User: How can a nanobody grip a surface where charged side chains, aromatic rings and exposed backbone lie side by side? Each polar group it buries needs a partner in place of water. The target is an L,D-transpeptidase catalytic domain from Eubacteriales.

Target: MIKNKLSRENDEILDYSMFNIDMVEFVNRNKIESKTKYLLITSLTNKYTYVFQRLNSKWDLMYKWRCTVGKPSTPTITGIFNINGRRTAFGTDKYMVKYATRIKDGYYYHSILYDSTGSYVIDDRLGVAISHGCIRLDTNNAKWIYYNIPDGTTVVIK

Starting nanobody: QVQLVESGGGVVQTGDSLMLSCTVSGHTSGISEYGWFRQTPRKQREFVAAIMTVEGFTIYGNSVKGRFTVSRDNAKNMVYLRMNSLKPEDTAVYFCAVMTDGGYSDQKAKSYSYWGQGTQVTVSS

Predicted complex (target, then binder):
Amino acid sequence: MIKNKLSRENDEILDYSMFNIDMVEFVNRNKIESKTKYLLITSLTNKYTYVFQRLNSKWDLMYKWRCTVGKPSTPTITGIFNINGRRTAFGTDKYMVKYATRIKDGYYYHSILYDSTGSYVIDDRLGVAISHGCIRLDTNNAKWIYYNIPDGTTVVIK
Amino acid sequence: QVQLVESGGGVVQTGDSLMLSCTVSGHTSGISEYGWFRQTPRKQREFVAAIMTVEGFTIYGNSVKGRFTVSRDNAKNMVYLRMNSLKPEDTAVYFCAVMTDGGYSDQKAKSYSYWGQGTQVTVSS
């Protein structure tokens, strides 16, 4: 019986046994597909975001960045998604964020928090679970995703 | 399928305040953004304000910034537009709209998938 585990009639099934143990092995053992030369992984427990690039038909780790994720009462979504859309900035009456790249629905990668004018940092904590669900990155790292990660790039969040 | 029904329009005087409501029903999972647009007879729909799901980030058109506030009540599946310091140039049909995963977050009407019928706001001098 020849059945592709990545069949479109069945949801993609990943073997998470190496997740957070050896992330390079995790992505390559699963032969995770992406429509672009990039693949993003975010670990909610370890609070890291990983950037992989495709080299010689394999995923090679480019970056590993600390991130802040959703607090337990408003957790970041988990699953397999595709990047779709971006904004340079948005905010509330109290703060703003920069370099937002959409994962799914209202969930984005974006920068740390700035005041409403964007001039001053007001919350740069990374490696903690304090957001309302979006994934915060150092501003330069959010900027890198914003400019370099094309729509259609696969994102795995666990 | 998402259904949207606006209410709260009417005739007011310059300087008055008015609050529009949008009742959102149907399949609401997968909504990324709620938007308000307005339209006069000879112009394309103008972006007014938007509020994003999850973090509640808001964006305002330049002509309404500082005067209008968009907000949301998840428990009631309601989206609101509070309009303060109204001017005659705010006279328009106001539309509530939603953006799903297929849209771009670019404040353009074409990026929104579902629309209400609109409610008229008329500001007399």
């Amino acid at each position: 019986m020849i059945k592709n585990k990545l069949s479109r009639e069945n949801d993609e099934i990943l073997d998470y046994s190496m997740f957070n143990i050896d992330m390079v092995e995790f992505v390559n053992r699963n032969k995770i597909e992406s429509k672009t030369k990039y693949l993003l992984i975010t670990s909610l427990t370890n609070k890291y975001t990983y950037v992989f690039q495709r080299l010689n038909s394999k995923w090679d780790l480019m970056y590993k960045w600390r991130c802040t994720v959703g607090k337990p009462s408003t957790p970041t979504i988990t699953g397999i998604f595709n990047i779709n859309g971006r904004r340079t900035a948005f905010g509330t009456d109290k703060y703003m964020v920069k370099y937002a790249t959409r994962i799914k629905d209202g969930y984005y990668y974006h920068s740390i928090l700035y005041d409403s004018t964007g001039s001053y940092v007001i919350d740069d904590r990374l490696g903690v679970a304090i957001s309302h669900g979006c994934i915060r990155l150092d501003t330069n790292n959010a900027k890198w995703i914003y400019y370099n990660i094309p729509d259609g790039t696969t994102v795995v969040i666990k | 399928q998402v259904q949207l029904v606006e209410s709260g329009g009417g005739v007011v005087q310059t300087g008055d305040s008015l609050m529009l409501s949008c009742t959102v029903s149907g399949h609401t999972s997968g909504i990324s953004e709620y938007g308000w647009f307005r339209q006069t007879p000879r112009k394309q729909r103008e972006f007014v304000a938007a509020i994003m799901t999850v973090e509640g980030f808001t964006i305002y058109g330049n002509s309404v910034k500082g005067r209008f506030t968009v907000s949301r009540d998840n428990a009631k599946n309601m989206v609101y537009l509070r309009m303060n310091s109204l001017k005659p140039e705010d006279t328009a049909v106001y539309f509530c709209a939603v953006m799903t995963d297929g849209g771009y977050s670019d404040q353009k009407a074409k990026s929104y998938s579902y629309w209400g019928q609109g409610t008229q706001v008329t500001v007399s001098s």

Expert: It has to match both shape and polarity. All structures and binding changes here are predicted, not measured. Numbering runs sequentially along each chain, not by an antibody scheme.

User: The first trial changes binder glutamate 55 to leucine. In CDR2, Glu55 hydrogen-bonds to the backbone of target His132, Gly133 and Cys134, and to the His132 ring. Does the modelled complex tighten or loosen?

Expert: It loosens greatly, leaving no reliable pose. Leucine cannot accept those hydrogen bonds, so it probably strands polar groups that the carboxylate satisfies.

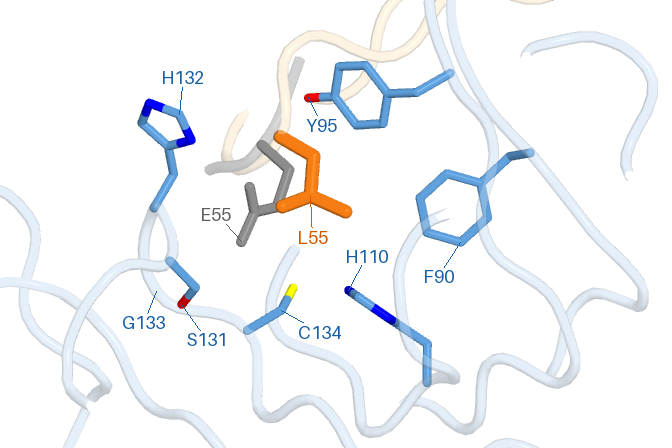
Glutamate 55 to leucine, with the old side chain gray, the new orange, and target residues, including His132, Gly133 and Cys134, blue. The close-ups each come from a single predicted structure, whose polar contacts are dashed; a bond that most other predictions lack is treated as absent in the text.

User: Back on the starting design, take glutamate 33 to proline and glycine 103 to phenylalanine. Glu33 forms a salt bridge with target Arg87; the Gly103 backbone hydrogen-bonds to target Arg102. Is predicted binding up, down or flat?

Expert: Far down, with no trustworthy pose. Proline removes a charge partner and phenylalanine may crowd CDR3; either could be responsible.

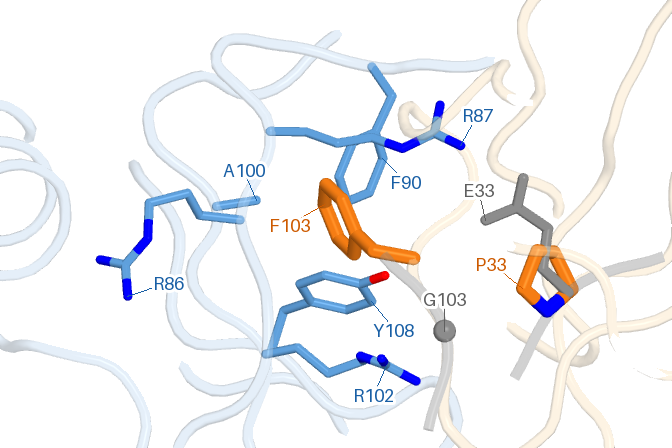
Glutamate 33 to proline and glycine 103 to phenylalanine, overlaid on the earlier pose near target Arg87 and Arg102.

User: Do serine 32 to glutamine and glutamine 107 to tyrosine weaken or strengthen the predicted grip? Ser32 hydrogen-bonds to target Arg102 and rests against target Asp105; Gln107 grazes target Arg87.

Expert: They weaken it sharply, and the binder's placement becomes uncertain. Either larger side chain may lack room.

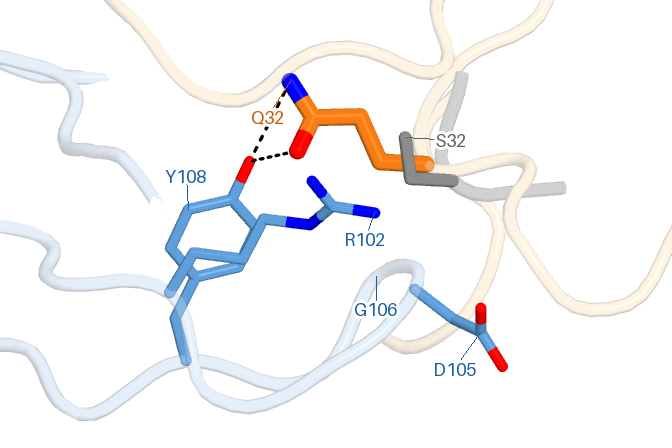
Serine 32 to glutamine near target Arg102 and Asp105.

User: Consider glycine 30 to asparagine, methionine 52 to phenylalanine and glycine 102 to histidine. Met52 lies against target Arg87 and Phe90, while the glycines skim target Asp105 and Asn84, respectively. Is the modelled complex tighter or looser?

Expert: Much looser, without a dependable structure. A rigid ring may fit poorly where methionine can bend, though the glycine replacements could matter too.

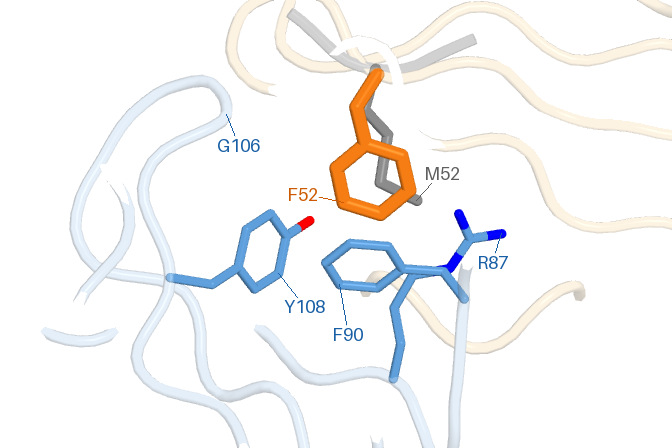
Methionine 52 to phenylalanine near target Arg87 and Phe90.

User: Take valine 54 to glycine, serine 105 to asparagine and glutamine 107 to leucine. Val54 nestles against target Gly106, Tyr107 and Gly133. Binder Ser105 hydrogen-bonds through its backbone to target Arg87, which Gln107 brushes. Up, down or flat?

Expert: Predicted binding is far down, and the new contacts are unclear. Losing valine's nonpolar packing is one plausible cause.

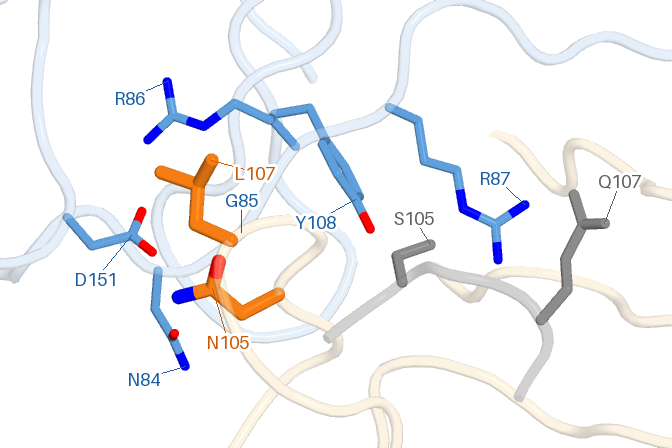
Serine 105 to asparagine and glutamine 107 to leucine, overlaid on the earlier pose near target Arg86 and Arg87.

User: Do methionine 52 to isoleucine and valine 54 to proline weaken or strengthen the grip? The old residues cover target Arg87 and Phe90, and target Gly106, Tyr107 and Gly133, respectively.

Expert: They greatly weaken the predicted grip, and no convincing pose emerges. Proline may distort CDR2 beside binder Glu55, but this trial cannot separate the replacements.

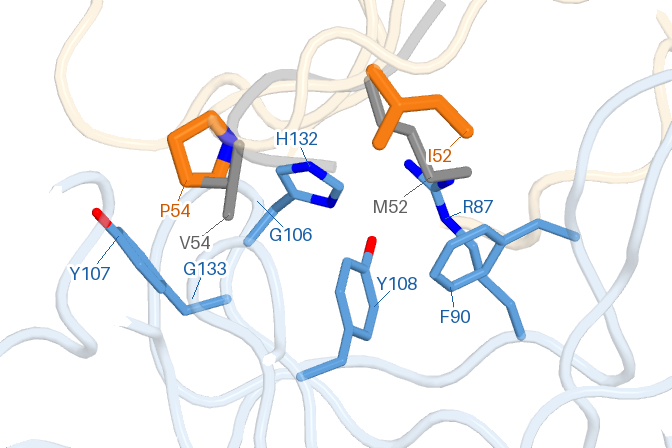
Methionine 52 to isoleucine and valine 54 to proline near target Phe90 and Tyr107.

User: Now pair methionine 52 to isoleucine with glutamine 107 to asparagine. Met52 contacts target Arg87 and Phe90; Gln107 hardly reaches that arginine. Does the modelled complex tighten or loosen?

Expert: It tightens, making this the best design so far. Ile52 sits against target Phe90 and Tyr108, and Asn107 hydrogen-bonds to target Arg87. Either may outweigh losses elsewhere, including Glu55's bond to the target His132 ring. Proline now looks the likelier culprit in the previous trial.

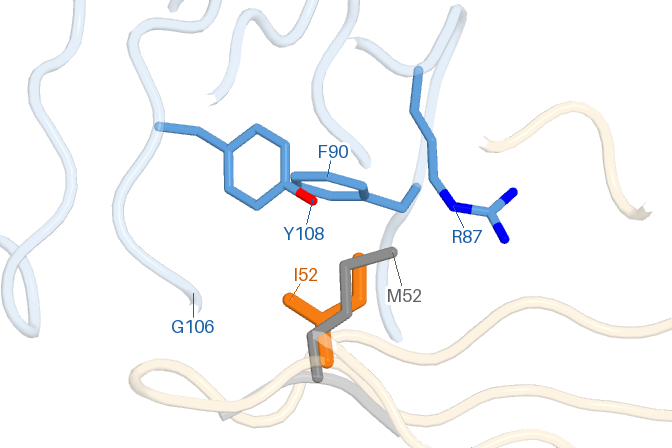
Methionine 52 to isoleucine near target Phe90 and Tyr108.

User: From that design, take serine 32 to alanine, isoleucine 52 to serine and threonine 58 to proline. Ser32 touches target Asp105, Ile52 meets those two rings, and Thr58 hydrogen-bonds to the target Gly91 backbone. Up, down or flat?

Expert: Down, in the prediction. Ala32 still touches target Asp105 and Ser52 keeps only target Phe90. Pro58 rests on target Gly91 and Thr92, but lacks threonine's backbone NH and hydroxyl; the lost hydrogen bonds probably contribute.

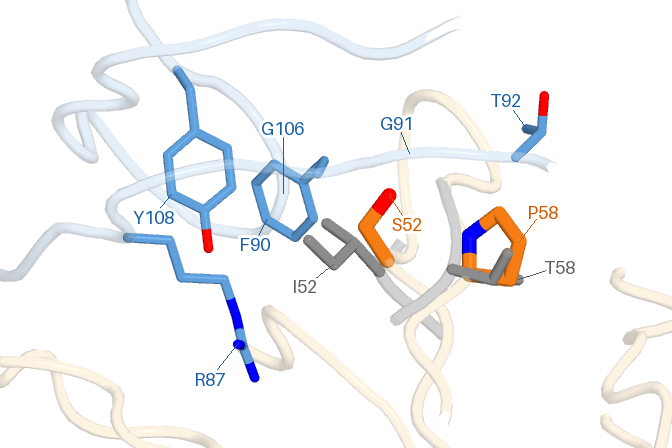
Threonine 58 to proline and isoleucine 52 to serine near target Phe90, Gly91 and Thr92.

User: In CDR3, take aspartate 101 to glutamate, glycine 102 to tyrosine and serine 105 to glutamine. Asp101 grazes target Arg102, the Gly102 backbone hydrogen-bonds to target Asn84, and Ser105 to target Arg87. Is the predicted grip weaker or stronger?

Expert: Weaker. The Glu101 backbone bonds to target Asn84, but Tyr102 and Gln105 make only glancing contact. Bulkier residues may keep this loop from settling close.

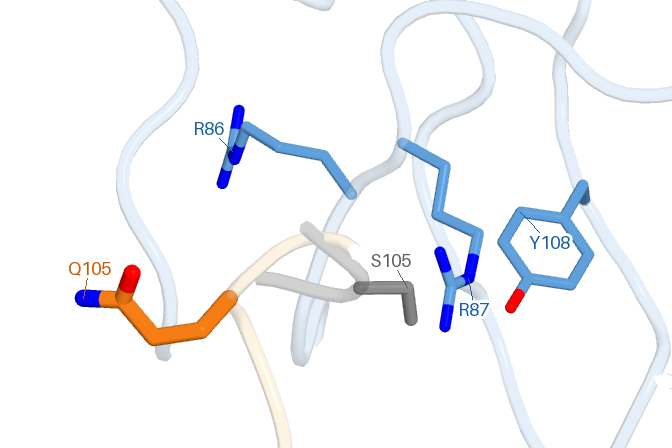
Serine 105 to glutamine near target Arg87 and Tyr108.

User: Do glycine 30 to asparagine and serine 105 to tyrosine tighten or loosen the modelled complex? Gly30 skims target Asp105; Ser105 hydrogen-bonds to target Arg87.

Expert: They loosen it. Asn30 only brushes target Lys104 and Asp105. Tyr105 lies against target Gly85 and gives up the arginine bond, a likely cost.

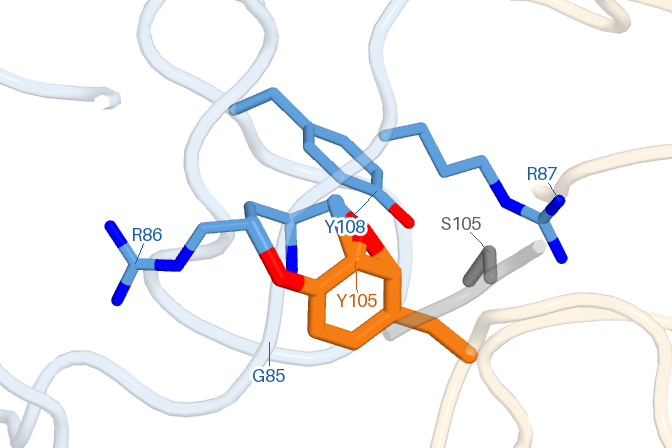
Serine 105 to tyrosine near target Gly85 and Arg87.

User: Consider glycine 30 to histidine and isoleucine 59 to valine. Gly30 skims target Asp105; Ile59 leans on target Arg87 and Phe90. Is predicted binding up, down or flat?

Expert: Up, and both replacements carry forward. Their contacts hardly change, so they do not explain the gain, although binder Tyr104 now meets target Asn84.

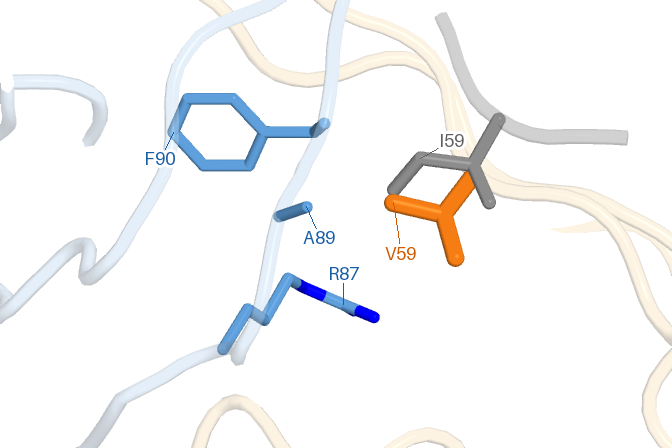
Isoleucine 59 to valine near target Arg87 and Phe90.

User: Does phenylalanine 57 to tyrosine weaken or strengthen the predicted grip? Phe57 sits among target Phe90, Gly91, Tyr95, Val97 and His110.

Expert: It strengthens it, giving the best design so far. Tyr57 keeps that packing and hydrogen-bonds to target His110, so its hydroxyl probably suits a polar spot in a largely nonpolar pocket. Binder Glu55 regains its bond to target His132, while binder Glu33 loses one to target Tyr108.

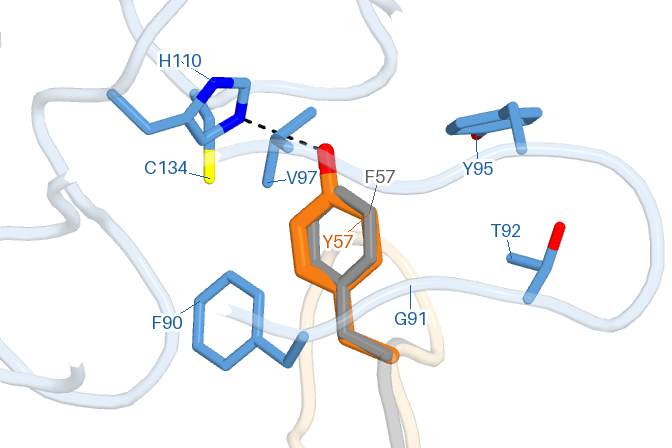
Phenylalanine 57 to tyrosine among target Phe90, Tyr95, Val97 and His110.

User: Take histidine 30 to tyrosine, isoleucine 52 to arginine and glycine 56 to alanine. His30 grazes target Lys104 and Asp105, Ile52 rests on target Phe90, and Gly56 brushes target Gly91 and Thr92. Is the modelled complex tighter or looser?

Expert: Far looser, with no credible pose. Arginine may be repelled by target Arg87, or alanine may strain the CDR2 turn.

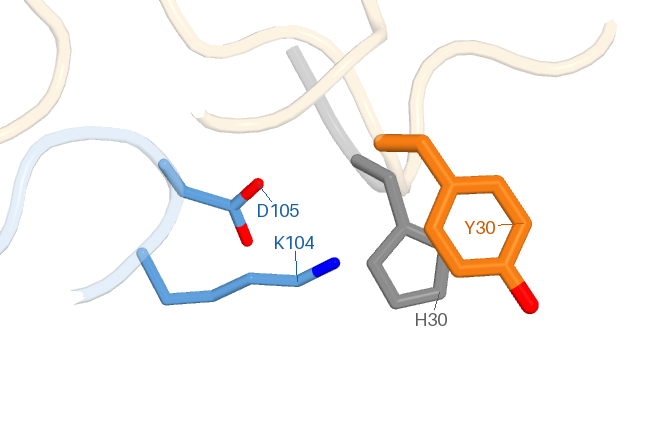
Histidine 30 to tyrosine, overlaid on the earlier pose near target Lys104 and Asp105.

User: Consider threonine 53 to valine and aspartate 101 to isoleucine. Thr53 hydrogen-bonds to the target Gly106 backbone; Asp101 now forms a salt bridge with target Lys104. Up, down or flat?

Expert: Predicted binding falls steeply, and the arrangement is uncertain. Both replacements put hydrocarbon where a polar group has a partner, which probably hurts.

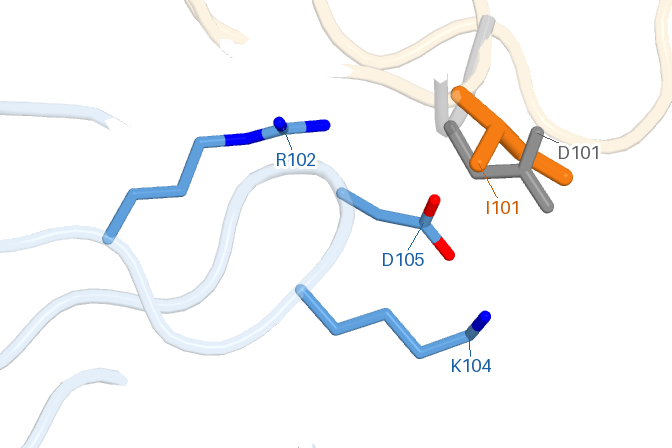
Aspartate 101 to isoleucine near target Arg102 and Lys104.

User: Take valine 59 to isoleucine, serine 105 to aspartate and lysine 108 to serine. Val59 contacts target Arg87 and Phe90; Ser105 touches that arginine and hydrogen-bonds to target Tyr108; Lys108 has no lasting contact. Does the predicted grip weaken or strengthen?

Expert: It strengthens, and all three are kept. Ile59 has the same partners, and Ser108 stays unengaged. Binder Asp105 lies against target Arg87 and hydrogen-bonds to target Thr88 and Tyr146. Among other shifts, binder Asp101 switches from target Lys104 to Arg102, and binder Gly103 pairs with the target Arg86 backbone. A short carboxylate plausibly suits this arginine-rich patch, though its contribution is not isolated.

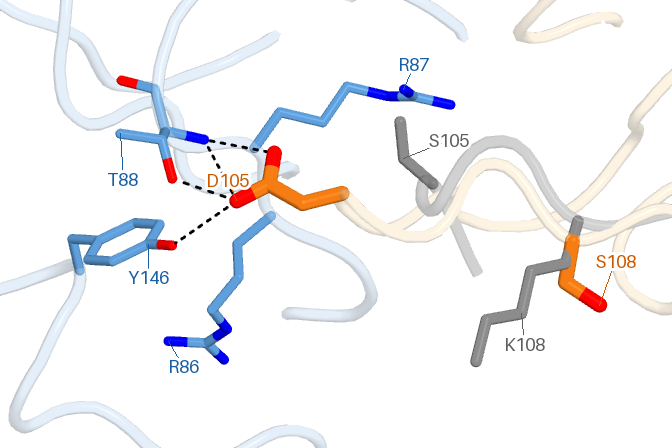
Serine 105 to aspartate and lysine 108 to serine, with the old binder overlaid on the new pose and target Arg87, Thr88 and Tyr146 shown.

User: Which design is best overall?

Expert: That one, predicted to bind far better than the start, with a confidently modelled interface. It carries His30, Ile52, Tyr57, Asp105, Asn107 and Ser108, with Ile59 restored.

Final nanobody: QVQLVESGGGVVQTGDSLMLSCTVSGHTSHISEYGWFRQTPRKQREFVAAIITVEGYTIYGNSVKGRFTVSRDNAKNMVYLRMNSLKPEDTAVYFCAVMTDGGYDDNSAKSYSYWGQGTQVTVSS

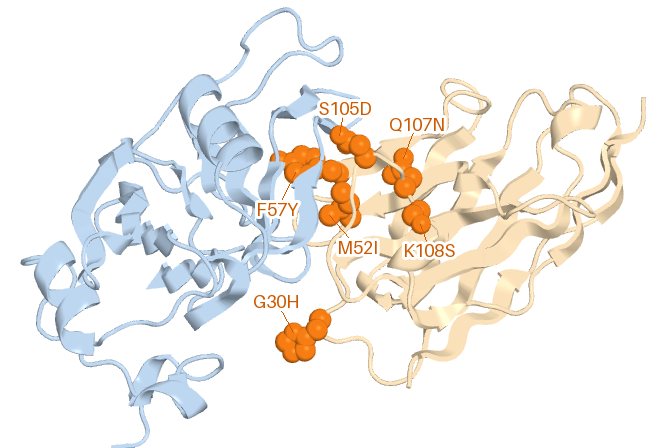
The final complex, with the target pale blue, the binder pale orange and side chains differing from the start as orange spheres.

User: What does this target want from a binder?

Expert: In CDR2, the predictions favor glutamate at 55 for the target backbone from His132 to Cys134, and tyrosine at 57 for target His110. Only these preferences rest on single replacements. Around them, they favor branched nonpolar residues at 52, 54 and 59, and threonines at 53 and 58 to bond with exposed backbone.

Elsewhere, they favor acidic residues at binder positions 33, 101 and 105 near the target's arginines, asparagine at 107, and glycines at 102 and 103 that let CDR3 lie close. They disfavor variants with proline in CDR2, hydrocarbon replacing polar partners, or large side chains at binder positions 52, 102, 103 and 105.